# Changes to a nanobody modelled against a Lokiarchaeota DUF559 protein

The starting design was a nanobody (VHH) that sat with all three CDR loops against a patch of helices and loops on its target, a DUF559 domain-containing protein from a Candidatus Lokiarchaeota archaeon.

Target sequence, possibly a single domain: MKVKDLYGNTSSWKLKGEIVSASDSRRRSNLHVSARKILYDLFPTIQILEEVPINPRLGKTQYLDFYINKIKLAIEVHGQQHYKFNTMFHASAQDFLNQKKLDADKKEWCLLNNITYIELPYNEKEEEWLNRIKHR

Starting nanobody: QVQLQESGGGLVQPGGSLRLSCAASGDTNSIASVGWYRQSPGKQRELVATIYVFGFTYHVYSVKGRFTISRENAKNAWYLQMNSLKPEDTGVYYCHARLLRGRESWGQGTQVTVSS

Predicted starting complex, target first:
């Protein structure tokens, strides 16, 4: 599958990612696990990939939380650290600004490549997440 | 907690068409997919077609190309357009909603009869 990076260069995207079983994962947040359960209920017959590598900029790999290639849909679960500077999550204000830039690059890369990008914010309930996913 | 109401069944000649409707009420945001099932006399209920979130569909082989499942987002309504009807399509057609966390709901059924 061919994709463009944020500089407009075309490359071949090897679609990779994890296919996660129903068993619990000790390397995932509670928010991520909650999103997984919703997505598996909504799309029981379509492959859902997790931790999908992308390269919005050359030599800089980022990861999509969830990607469904059949419908070109990316889902990102955003904890508090994506919205507010917090010394529990960030070593400095510059680290927070760098994270916001990485978030923006990921979103822009999806848009450039005709991939629907949906954020699931930490401060919303299941009903609000369902509305975001189902009404796109 | 989801209620389903079917309509649109009836008597039709072979080669004719019918459009079945399914309207949902209640906790419709919990619906993950909607399907149509049918039960012919003396047989078990069988899947006909399913539509998932974002409109992805599946049709069983015996109806593929003749029946089309669809959804109208603004009204929480689903349809089964049935074309080129055959006598073997005769039966009671049920709307089925698959909900989150393994729950489900069934409509009461609507009779479709294909006969001369």
């Amino acid at each position: 599958m061919k994709v463009k990076d944020l500089y407009g260069n075309t490359s071949s995207w090897k679609l990779k990612g994890e296919i996660v079983s129903a068993s619990d994962s000790r390397r995932r947040s509670n928010l991520h696990v909650s999103a997984r359960k919703i997505l598996y209920d909504l799309f029981p017959t379509i492959q859902i990939l997790e931790e999908v590598p992308i390269n919005p900029r050359l030599g800089k790999t980022q990861y999509l939380d969830f990607y469904i290639n059949k419908i070109k849909l990316a889902i990102e679960v955003h904890g508090q650290q994506h919205y507010k500077f917090n010394t529990m999550f960030h070593a400095s204000a510059q680290d927070f600004l760098n994270q916001k830039k990485l978030d923006a690059d990921k979103k822009e890369w999806c848009l450039l490549n005709n991939i629907t990008y949906i954020e699931l914010p930490y401060n919303e309930k299941e009903e609000e997440w369902l509305n975001r996913i189902k009404h796109r | 907690q989801v209620q389903l109401q079917e309509s649109g069944g009836g008597l039709v000649q072979p080669g004719g068409s019918l459009r079945l409707s399914c309207a949902a009420s209640g906790d419709t945001n919990s619906i993950a997919s909607v399907g149509w099932y049918r039960q012919s006399p003396g047989k078990q209920r069988e899947l006909v077609a399913t539509i998932y979130v974002f409109g992805f569909t599946y049709h069983v082989y015996s109806v593929k190309g003749r029946f089309t499942i669809s959804r109208e987002n603004a009204k929480n309504a689903w349809y089964l357009q049935m074309n080129s009807l055959k006598p073997e399509d005769t039966g009671v057609y049920y709307c089925h909603a698959r909900l989150l966390r393994g729950r489900e709901s069934w409509g009461q059924g609507t009779q479709v009869t294909v006969s001369s």

Residues are numbered sequentially along each chain, without an antibody numbering scheme. All structures and binding effects here were computed, not measured.

In CDR1, Asn29 and the backbone of Ile31 hydrogen-bonded to the target helix bearing Asn131 and Lys134. CDR2 laid Tyr52, Val53, Phe54 and Phe56 over a largely nonpolar target surface that included Phe43, Pro44, Ile46 and Ile71. In CDR3, Arg98 and Arg101 both hydrogen-bonded to target Asp41. Each design was compared with the baseline, the best one up to that point.

## F56L and R101L

With F56L and R101L together, the design was far inferior by the score, and both were dropped. Binder Phe56 had rested on target Ile46 and Lys70, while Arg101 formed a salt bridge with target Glu126. The pair removed an aromatic ring and a positive charge, leaving no reliable pose and no way to apportion the loss.

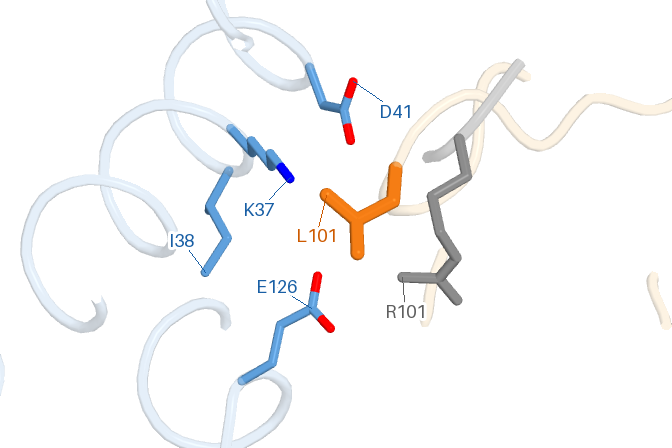
R101L near target Lys37, Ile38, Asp41 and Glu126, with the old side chain gray, the new one orange and target residues blue. Each close-up shows one of several predicted models, with close polar atoms joined by dashes; the description keeps to bonds found in a majority of the models.

## A32F

A32F proved inferior by the score and was not kept. The methyl group of Ala32, in CDR1, had touched target Leu42. With phenylalanine the complex could not be modelled confidently, perhaps because the ring needed more room than the site offered.

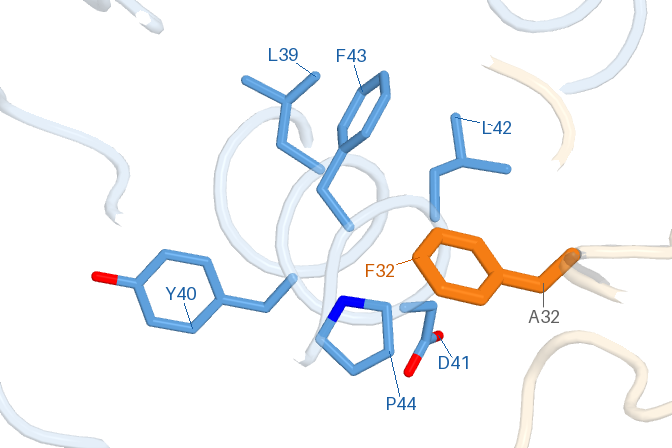
A32F laid onto the baseline pose, beside the target stretch from Leu39 to Pro44.

## Y58H and L100G

Combining Y58H with L100G gave a design superior by the score, which became the baseline. In CDR2, Tyr58 had made no consistent contact, whereas His58 reached target Thr45. In CDR3, Leu100 had leaned on target Asp41 and Leu130; glycine only grazed these and Leu42.

CDR1 also rearranged. Asn29 and Ile31 lost their hydrogen bonds, while the Ser30 backbone and Ala32 engaged target Lys134, and in CDR2 Tyr52 gained target Phe43. Shedding the leucine may have let the nanobody settle differently, but neither change was tested alone.

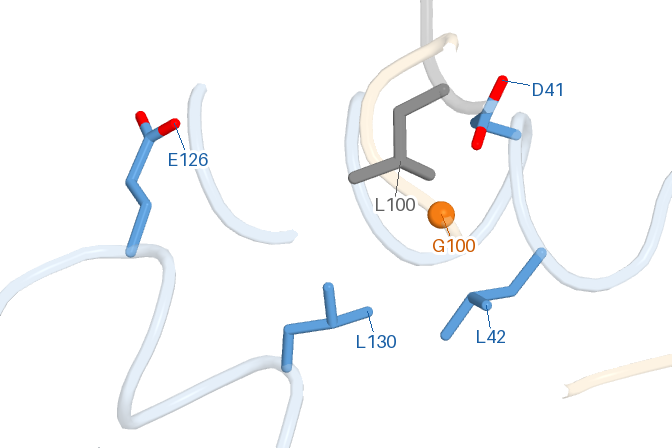
L100G with target Asp41, Leu42, Glu126 and Leu130.

## Y52V and F54Q

The score put Y52V with F54Q far below the baseline, which stood. Binder Tyr52 had covered target Phe43, Pro44 and Ile46 and hydrogen-bonded to Thr45, while Phe54 lay against target Phe43, Ile71 and Arg136. No dependable pose remained, plausibly because a short valine and a polar glutamine could not replace two broad aromatic faces.

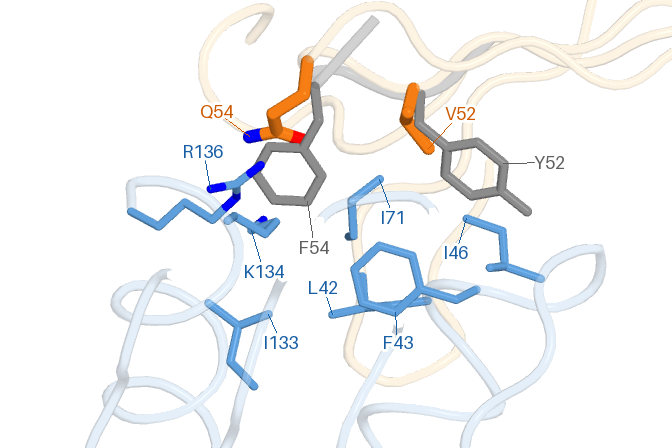
Y52V and F54Q laid onto the baseline pose, near target Phe43, Ile46, Ile71 and Arg136.

## R101L

On its own, R101L was superior by the score and was carried forward. Arg101 had formed salt bridges with target Glu126 and Glu127 and touched Leu130. Leucine gave up the charge pairs but nestled against all three residues and target Ile38, keeping the backbone hydrogen bond to Asp41. An unfavorable approach of binder Arg103 to the like-charged target Lys134 also disappeared.

Exposed salt bridges compete with water, so nonpolar packing was probably worth more here. The result cast suspicion on F56L in the earlier pairing, although the baseline had since changed.

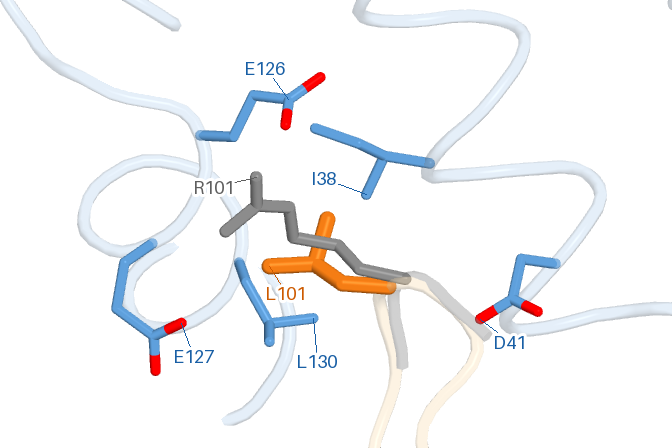
R101L among target Ile38, Asp41, Glu126, Glu127 and Leu130.

## S30R, F54L and G100L

A design carrying S30R, F54L and G100L came out far inferior by the score and was set aside. Binder Ser30 had bonded to target Lys134 through its backbone, so arginine brought positive charge near a lysine. Meanwhile position 54 lost its ring beside target Phe43, and position 100 regained its bulk. Any of these might explain why the pose became uncertain.

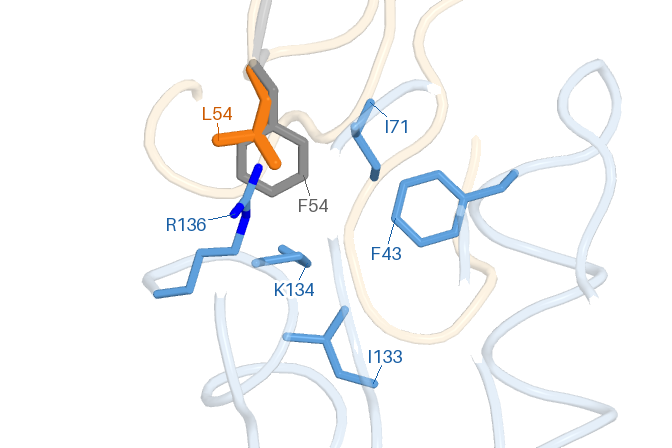
F54L laid onto the baseline pose, with target Phe43, Ile71, Ile133, Lys134 and Arg136.

## Y52S, R98Y and L99P

Y52S, R98Y and L99P were together far inferior by the score, and none was retained. Serine removed the binder's Tyr52 ring, and tyrosine displaced the flexible Arg98 that had lain along target Leu42 and Pro44. The Leu99 backbone had hydrogen-bonded to target Lys134, and proline could have distorted that stretch of CDR3. With no trustworthy pose, these remained possibilities.

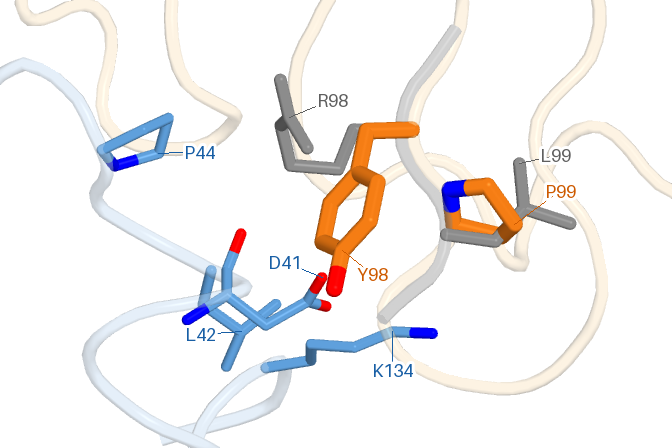
R98Y and L99P laid onto the baseline pose, near target Asp41, Leu42, Pro44 and Lys134.

## A32T, F56Y and R98K

The baseline remained far superior by the score to a design with A32T, F56Y and R98K. Threonine added a branch where binder Ala32 met target Lys134, and tyrosine added a hydroxyl where Phe56 met target Ile46, Lys70 and Ile71. Lysine kept the charge of Arg98 without its flat guanidinium group. Modest as each change looked, together they left no convincing pose.

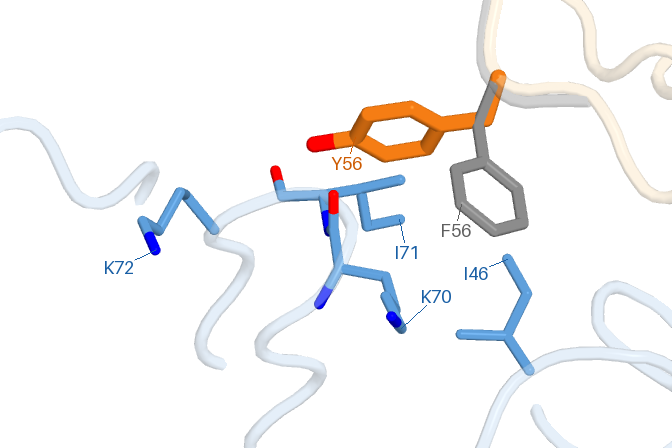
F56Y laid onto the baseline pose, beside target Ile46, Lys70, Ile71 and Lys72.

## G102A

G102A left the score essentially level and was not adopted at this point. Glycine and alanine made the same backbone hydrogen bond from CDR3 to target Asp41, so the added methyl seemed to be tolerated without contributing.

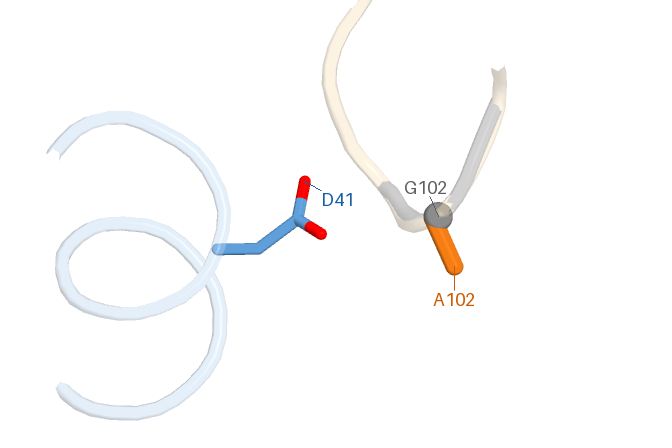
G102A next to target Asp41.

## F54Y

By the score, F54Y was far inferior, and phenylalanine stayed. Binder Phe54 had fitted against target Phe43, Ile71 and Arg136, and one added hydroxyl was enough to leave the pose in doubt. That oxygen may have clashed or been buried without a partner. Together with the designs carrying glutamine and leucine here, this suggested a site particular about both shape and polarity.

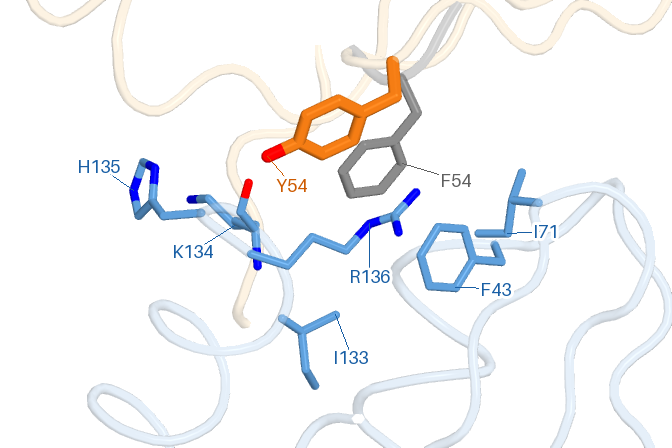
F54Y laid onto the baseline pose, among target Phe43, Ile71 and Ile133 to Arg136.

## L99R, L101Y and G102M

Changing CDR3 by L99R, L101Y and G102M produced a design far inferior by the score, so the baseline held. Binder positions 99 and 102 had made backbone bonds to target Lys134 and Asp41, and Leu101 had fitted between target Ile38 and Leu130. No pose could be assigned with confidence. Three larger side chains may have crowded the loop, and Arg99 may have repelled the lysine.

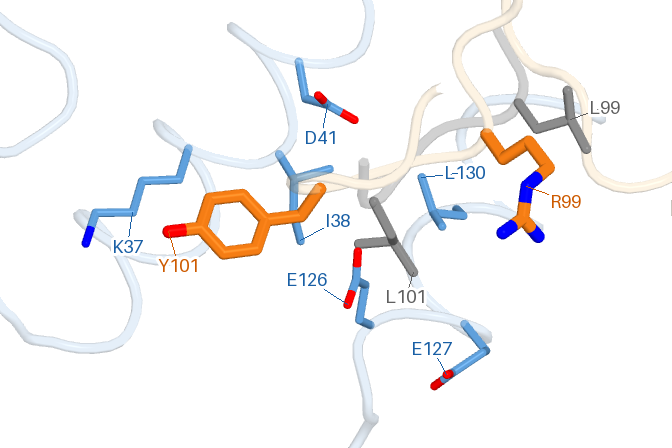
L101Y and L99R, with target Lys37, Ile38, Asp41, Glu126, Glu127 and Leu130.

## N29D

N29D was neither superior nor inferior by the score, and the baseline was unchanged. Binder Asn29 had lost its hold on the target when CDR1 rearranged, and aspartate found no lasting contact either, which probably explains why the new charge mattered so little.

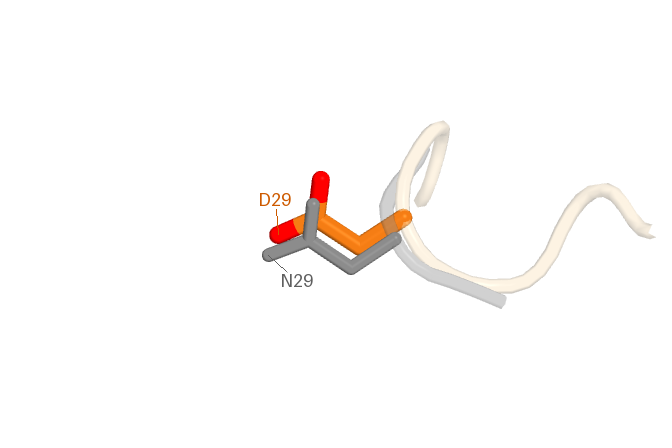
N29D, with no target residue close enough to be drawn.

## F54I, L101W and G102R

Far inferior by the score, the combination of F54I, L101W and G102R was discarded. Isoleucine took the binder's ring away from target Phe43 and Ile71, while tryptophan and arginine added bulk where CDR3 ran past target Ile38 and Asp41. The pose was unresolved. Given the sensitivity of position 54, this said little about the CDR3 changes themselves.

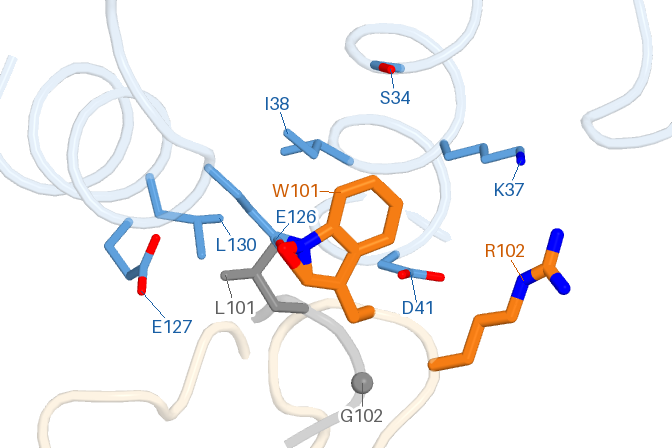
L101W and G102R near target Lys37, Ile38, Asp41, Glu126, Glu127 and Leu130.

## A32W, H58L and L99D

A32W, H58L and L99D made the design far inferior by the score and went no further. Binder Ala32 and the Leu99 backbone had both met target Lys134, and His58 had touched target Thr45. Aspartate might in principle pair with the lysine, but no credible pose emerged. Crowding by Trp32 would fit the A32F result, though it was not isolated here.

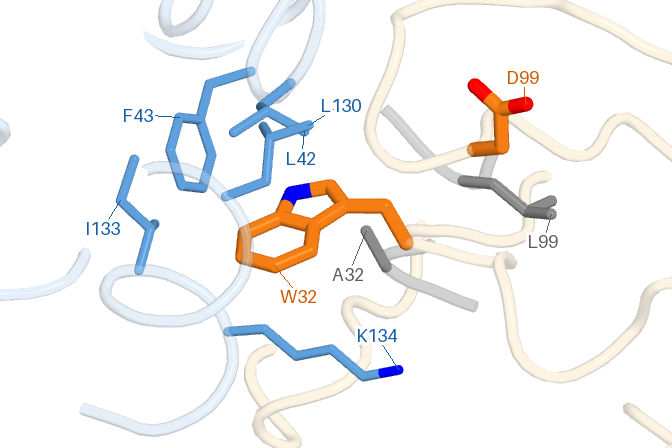
A32W and L99D beside target Leu42, Phe43, Leu130, Ile133 and Lys134.

## N29D, V53W and G102A

With N29D, V53W and G102A, the design was superior by the score, and all three were kept. Binder Val53 no longer made a consistent contact in the baseline. Tryptophan reached target Leu42, Phe43 and Lys134 and hydrogen-bonded to the Lys134 backbone, although binder Leu99 lost its own bond to that residue.

Asp29 still stood clear of the target, and Ala102 kept its backbone bond to target Asp41. Since each had been neutral alone, Trp53 was the likeliest source of the gain, its indole offering both a broad face and a hydrogen-bond donor.

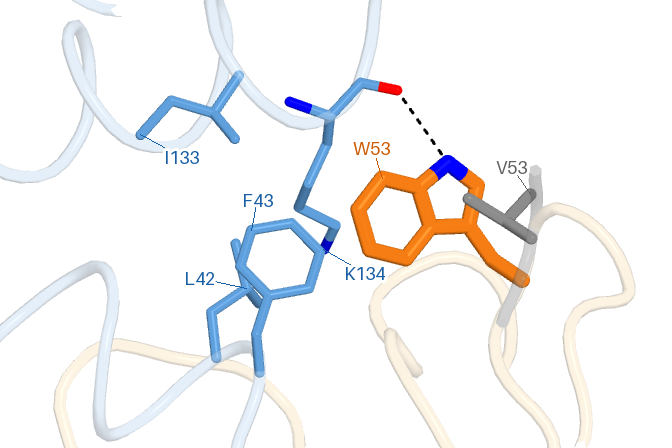
V53W against target Leu42, Phe43, Ile133 and Lys134.

## The resulting design and what the target favors

That last design was the best overall, far superior to the start by the score, with a confidently predicted interface. It carried N29D, V53W, Y58H, L100G, R101L and G102A.

Final nanobody: QVQLQESGGGLVQPGGSLRLSCAASGDTDSIASVGWYRQSPGKQRELVATIYWFGFTHHVYSVKGRFTISRENAKNAWYLQMNSLKPEDTGVYYCHARLGLARESWGQGTQVTVSS

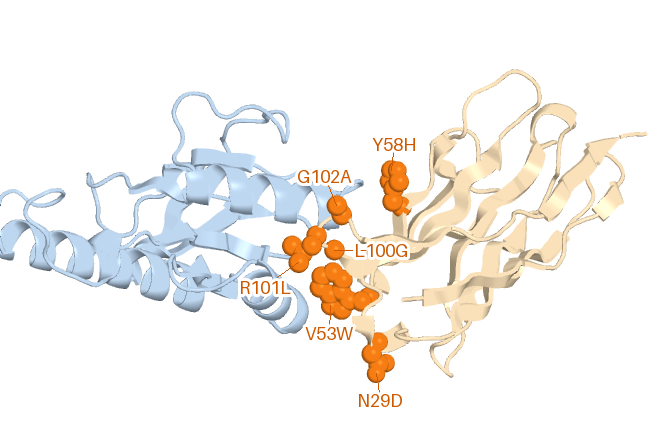
The final complex, with the target pale blue, the binder pale orange and side chains that differ from the start shown as orange spheres.

The predictions favored an aromatic CDR2 spread over the target's loops: Tyr52 on Pro44 and Thr45, Trp53 bridging Phe43 and Lys134, Phe54 against Phe43 and Ile71, and Phe56 on Ile46 and Lys70, with His58 touching Thr45. In CDR3 they favored a medium-sized nonpolar Leu101 against target Ile38 and Leu130, despite the nearby glutamates. Target Asp41 took backbone bonds from binder positions 101 and 102 and a salt bridge from Arg98, while Arg103 paired with target Glu127.

The clearest things to avoid, by these predictions, were a bulky ring at binder position 32 and a hydroxyl on Phe54. Replacing Tyr52, Phe56 or Arg98, or enlarging positions 100 and 101, also accompanied large losses, but only in combinations, so those cautions are less certain.